Mutating a minibinder against an NTF2 family protein

The target is a nuclear transport factor 2 (NTF2) family protein from Noviherbaspirillum: MTTQENKQLAINGYQMFLKGDIQGVLDMCSDDIEWTSADLPSIPFAGAFHGKAGVSDFFQKLAATVEFLDYQPQSFIADEDKVAVAGVSTVRVRATGATYDDIWVHIFTMKNGKTVRFEQFHNTAAAVAAFSAMAASTAAQPQQSARH

The starting binder is a 76-residue helical miniprotein: MKTLKEKLEELKNSEKVPAPDVIDEMLYFSIELLKDPKNIDLAIKILDALDEAAKDPDITAEELIKKLEKIVEESQ

In silico complex, binder last:
Amino acid sequence: MTTQENKQLAINGYQMFLKGDIQGVLDMCSDDIEWTSADLPSIPFAGAFHGKAGVSDFFQKLAATVEFLDYQPQSFIADEDKVAVAGVSTVRVRATGATYDDIWVHIFTMKNGKTVRFEQFHNTAAAVAAFSAMAASTAAQPQQSARH
Amino acid sequence: MKTLKEKLEELKNSEKVPAPDVIDEMLYFSIELLKDPKNIDLAIKILDALDEAAKDPDITAEELIKKLEKIVEESQ
């Protein structure tokens, strides 16, 4: 696969994701894909996910945890077997309704027309603030209620 | 475009910033690096280091900058 073909594969993946066609995204993955989301352990869609079943689990956790009010892949850079994608999103945390602006990078490693590795990195400070405030509020509320 | 070495010297010479702010600065720097496809492997090394740093609640900006300086040494 050429670097331009790899770039187009990544572009097509975002188009399927934005249409809600998660099976289409899974069909672009290898059976043994390594899919990681660089995030804190308190975020349900953080960590490592293996194979198509793992990627399906990632998307189920993502959809259960957040709503994307806006999602914009902005640049696609391909070299050798990799495609780097930078973008921005506006994210609503479903549990609290809180919103934050996110900036992210995704690294695709591609082989034989399939994604074999996916890595997500995003604005850790904004995510920490949004989820930490929610976690602290939840812990304080049950403790305060139990004492009253 | 600043090199990674020049960016790290800038951060060391700035007023003390917390580690989360260094993480965000380096995320933005990695995005700028990615505008040149030749920098993909360097950007990945930086991003991996930022991910590891985010997992350590006790990491200091100084410790994070030292980890990033090791990437400079490996690329020379």

The binder lays its second and third helices across the target's strands. Target residues I77, A84, A86, I103, V105, I107 and F121 form a greasy surface, bordered by charged D79, K82 and E119 and a loop carrying A38 and D39. All structures and binding changes here come from computation, and none has been checked by measurement. Each mutant is built on the running best and compared with it.

1. What does L27A/Y28E/D51H do to the starting design? Prediction: affinity falls steeply. In helix 2, shortening L27 gives up target V105, H122 and N123, while replacing the Y28 ring with an acid gives up target I103. In helix 3, H51 gains a hydrogen bond to the target's D39 backbone but leaves F121. The lost hydrophobic contact probably outweighs the new bond.

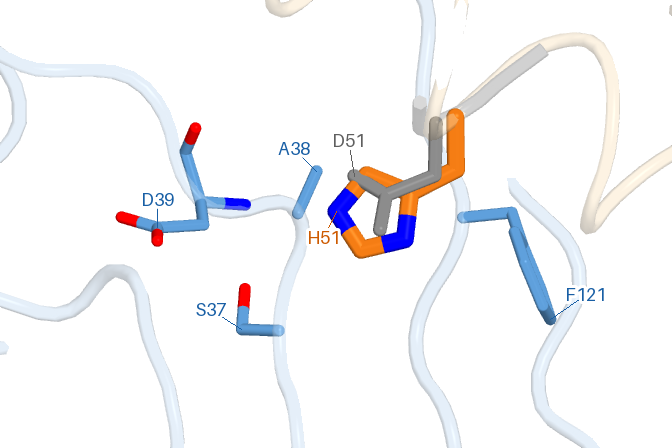
D51H beside target A38, D39 and F121, with the old side chain gray, the new one orange and target residues blue. These views use one predicted model apiece and draw its polar contacts as dashes; the discussion ignores those that don't recur across predictions.

2. How does I31L/D51E fare? Prediction: the modelled interaction gets much weaker. L31 keeps target A86 and V105 but misses I103, and the longer E51 only grazes S37, D39 and F121, where aspartate sat against A38 and F121. Both mutations preserve chemistry, so shape seems to matter.

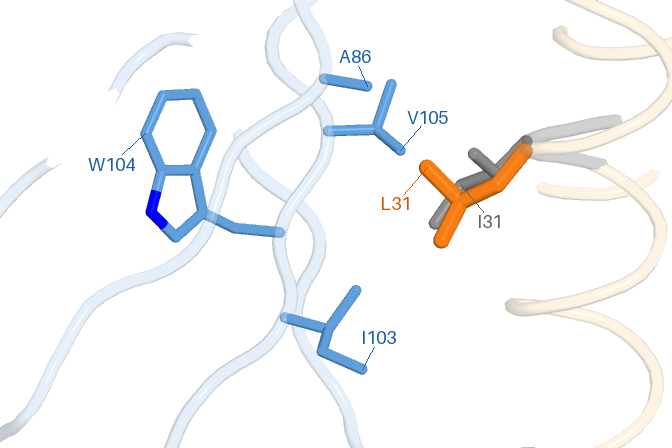
I31L with target A86, I103 and V105.

3. What about Y28I/L34R/P37M? Prediction: it badly underperforms in silico. The binder cannot be placed reliably, so its new contacts are unknown. The original residues cover target I103, A84, V105 and I77, and putting a charged arginine on this greasy surface is one plausible problem.

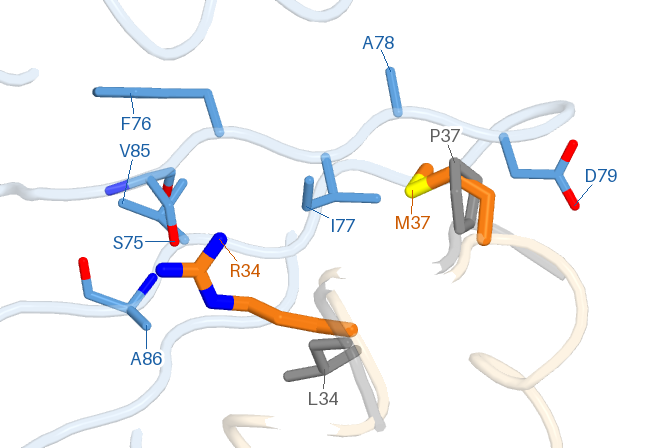
L34R and P37M, laid onto the earlier pose, near target I77, A78 and A86.

4. What comes of Y28A/L47V? Prediction: affinity drops sharply. Again no trustworthy pose emerges. Y28 rests on target I103 and L47, in helix 3, on V105 and F121, so shrinking both may remove too much nonpolar surface.

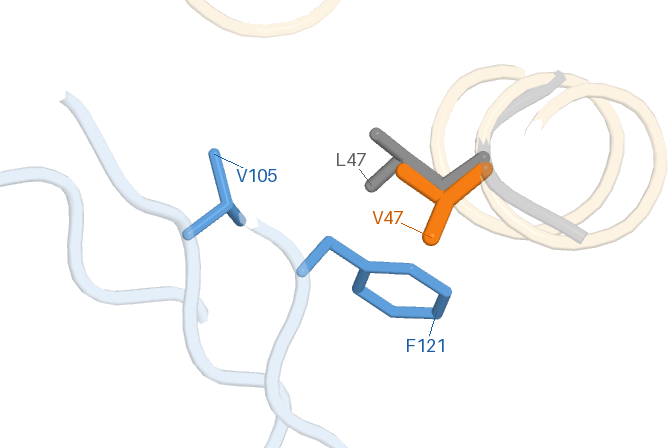
L47V, laid onto the earlier pose, with target V105 and F121.

5. How does P20F/D24V/Y28P compare? Prediction: binding is far weaker. The pose is uncertain. P20 and D24 only skim the target around A125, but losing Y28 removes the ring beside target I103, and a proline there could disrupt helix 2.

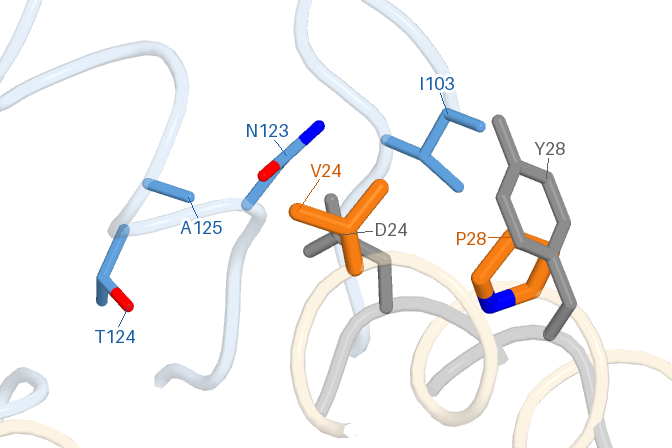
D24V and Y28P near target I103, N123, T124 and A125.

6. Does L47I/V72L make a difference? Prediction: the modelled interaction weakens greatly. I47 still meets target V105 and F121, and position 72, in helix 4, has no lasting target contact either way. The contacts do not explain the loss.

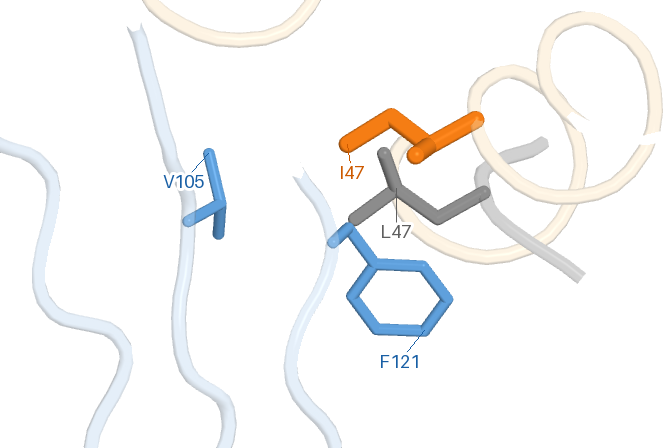
L47I with target V105 and F121.

7. What happens with D24T/I40L/A54T? Prediction: affinity falls. I40, early in helix 3, nestles among target I77, D79, K82 and A84, whereas leucine loses I77 and only brushes the rest. The threonines make glancing contact with target N123 and T124. The looser fit at 40 is a likely contributor.

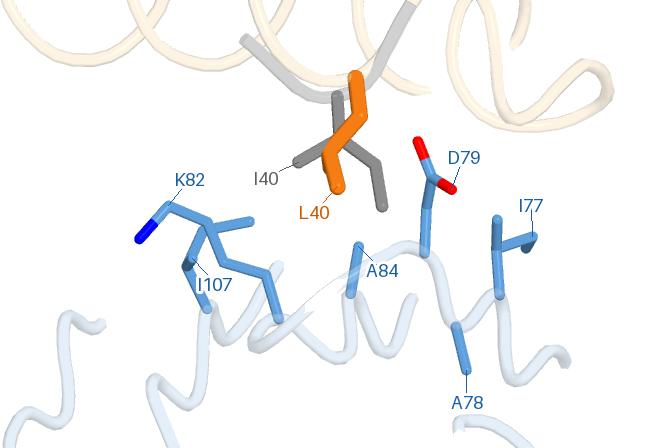
I40L among target I77, D79, K82 and A84.

8. What is the effect of P20D/D48H? Prediction: affinity rises. In helix 3, D48 holds a negative charge close to target E119. Histidine hydrogen-bonds to that glutamate and leans on F121. D20 makes only slight contact with target T124, and the binder's I31 loses I103. Replacing repulsion with a hydrogen bond probably drives the gain. Both mutations enter the running best.

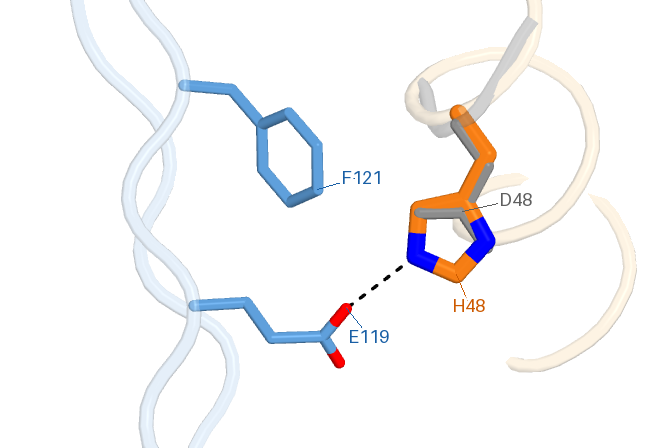
D48H with target E119 and F121.

9. Where does D24L/D58K lead? Prediction: the modelled interaction gets stronger. In the running best, D24 hydrogen-bonds to the target's T124 backbone; leucine instead lies against N123, perhaps sparing the cost of burying a charge. Loop position 58 stays clear of the target. Elsewhere, binder I31 regains I103 and K55 reaches D39, while L27 leaves N123. Both mutations carry forward.

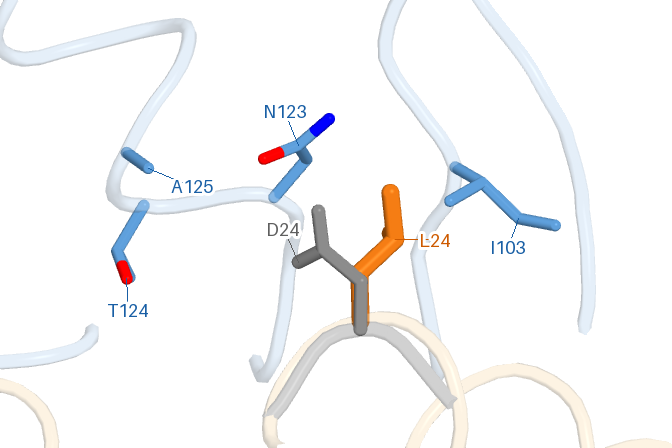
D24L near target I103, N123, T124 and A125.

10. How about D20T/K35S/D51L? Prediction: affinity falls a long way. D20, by now settled against target A125, becomes a threonine that hardly reaches it, and position 35 remains marginal to target I77. L51 keeps target A38 and F121, but binder K55 loses D39. Leucine may suit this partly polar edge poorly, though its share of the loss is unclear.

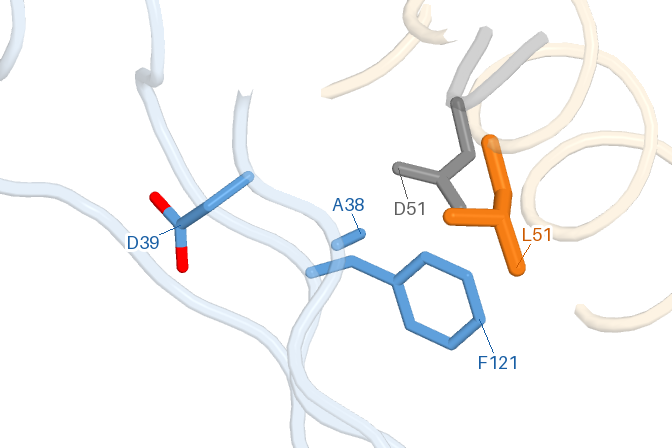
D51L with target A38, D39 and F121.

11. What does D20F/L34Y/H48W bring? Prediction: it underperforms in silico by a wide margin. The binder adopts a different pose. F20 moves from target A125 to A38 and F121, and Y34 from A84 and V105 to I77. W48 abandons E119 and F121 to hydrogen-bond with D79 and lie against K82. These larger rings may not fit the earlier arrangement.

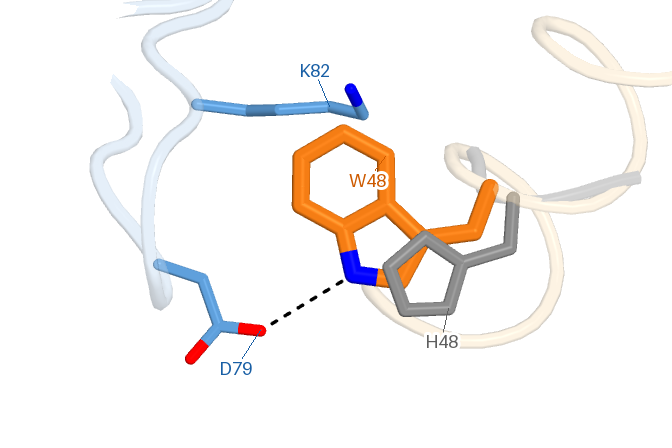
H48W near target D79 and K82, with the old binder laid onto the new pose.

12. What follows from D51N/K55E/K67M? Prediction: it outperforms the running best in silico. N51 retains target A38 and F121 and adds a hydrogen bond to the Q120 backbone. Asparagine matches aspartate's size but can donate such bonds, which may suit this spot. E55, late in helix 3, keeps target D39, bonds to its backbone and adds A38. Binder L27 gains F121 and A54 gains T124, while position 67, in helix 4, remains off the interface. All three mutations are kept.

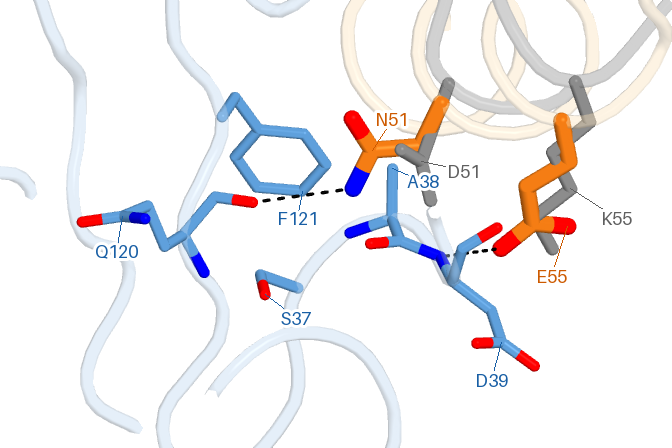
D51N and K55E with target A38, D39, Q120 and F121.

13. How does D20P/L24T/L47T perform? Prediction: binding weakens severely. P20 and T24 keep only faint contact with target A125 and N123. The smaller, polar T47 holds target F121 but loses V105, probably leaving that hydrophobic patch underfilled.

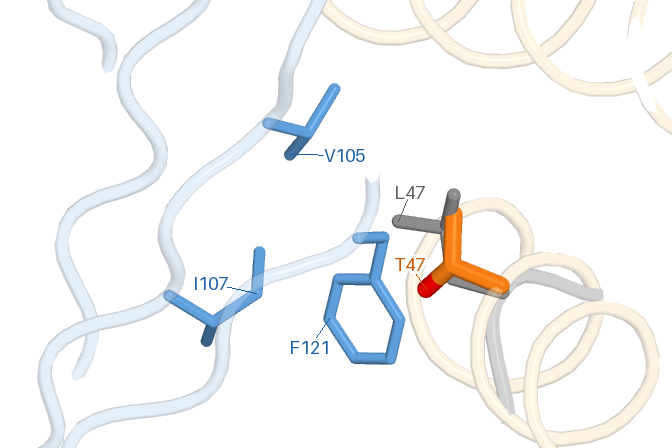
L47T with target V105, I107 and F121.

14. And L47F/E55N? Prediction: affinity declines. F47 still contacts target V105 and F121, and N55 preserves glutamate's contacts with A38 and D39, including the backbone hydrogen bond. With the same partners throughout, the cause is unclear.

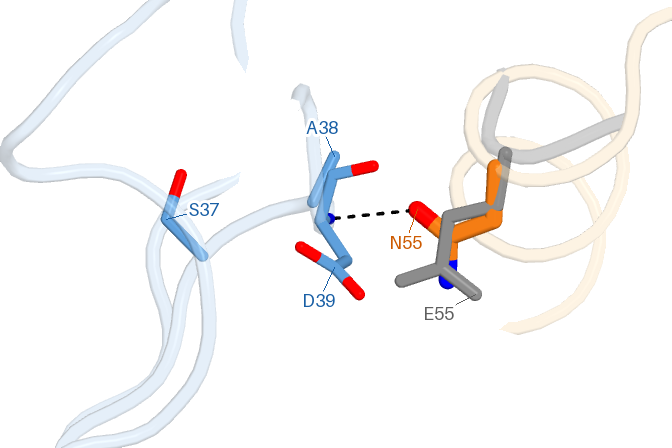
E55N beside target S37, A38 and D39.

15. What results from P37F/L47A/A54Y? Prediction: the modelled interaction is much weaker. No dependable pose is found. Rings replace compact residues next to target I77 and T124, while alanine removes most of the side chain facing V105 and F121. Crowding and a cavity are both possible.

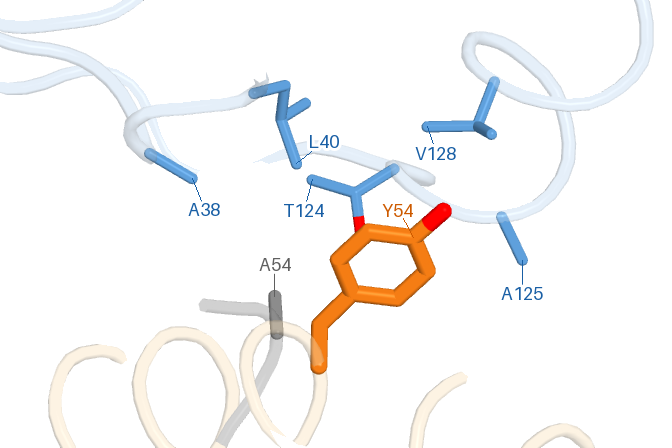
A54Y near target A38, L40, T124 and A125.

16. What does Y28L/K35I/L47V change? Prediction: affinity plunges. L28 maintains contact with target I103, and I35 loses only a light touch on I77. V47, like threonine earlier, keeps target F121 but loses V105, suggesting that a short side chain cannot span both.

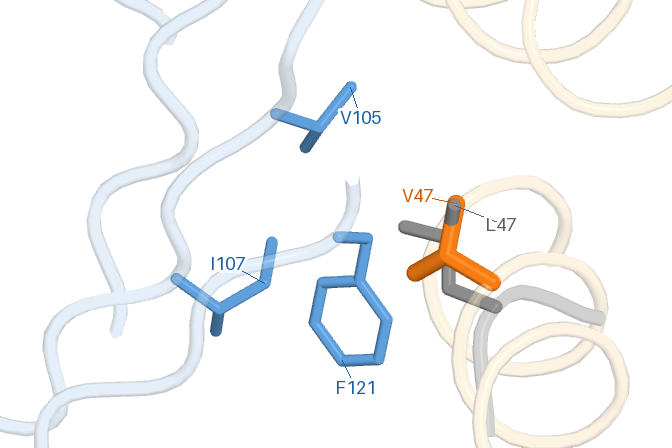
L47V with target V105, I107 and F121.

17. How does H48R/V72A turn out? Prediction: affinity is essentially unchanged. R48 forms a salt bridge with target E119 and keeps F121, but also approaches the positive target R117, so attraction and repulsion may cancel. Position 72 stays away from the target. The running best retains H48 and V72.

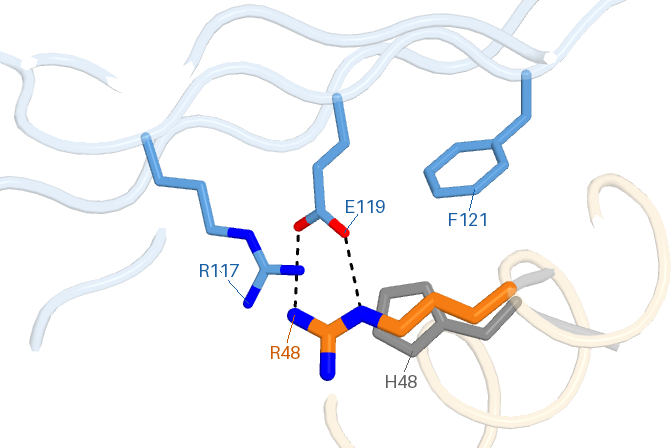
H48R with target R117, E119 and F121.

The overall best is mutant 12, which combines P20D/D24L/D48H/D51N/K55E/D58K/K67M. Its modelled interface is confident, and its predicted affinity is far above that of the start.

Its sequence is: MKTLKEKLEELKNSEKVPADDVILEMLYFSIELLKDPKNIDLAIKILHALNEAAEDPKITAEELIKMLEKIVEESQ

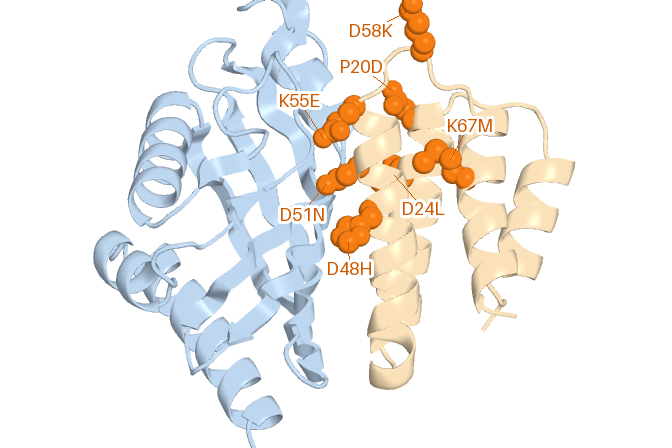
The final complex, with the target pale blue, the binder pale orange and side chains that differ from the start as orange spheres.

What does this target want? Since mutations always came in groups, single-position preferences are inferences. The predictions favor keeping the binder's hydrophobic core: L27, Y28, I31 and L34 over target I103, V105, A84, A86 and F121, with P37, I40 and I44 toward I77, K82 and I107. L47 bridges target V105 and F121, and every mutant replacing it loses predicted affinity, as does every mutant replacing Y28.

At the rim, the predictions favor histidine or arginine at 48 facing target E119, asparagine at 51 for the Q120 backbone, and glutamate at 55 for the D39 backbone. D20, L24 and a small A54 sit against target N123 to A125. The predictions argue against an acid beside target E119, shortened or charged core residues, and several bulky rings added at once. Even leucine and isoleucine should not be assumed interchangeable on this surface.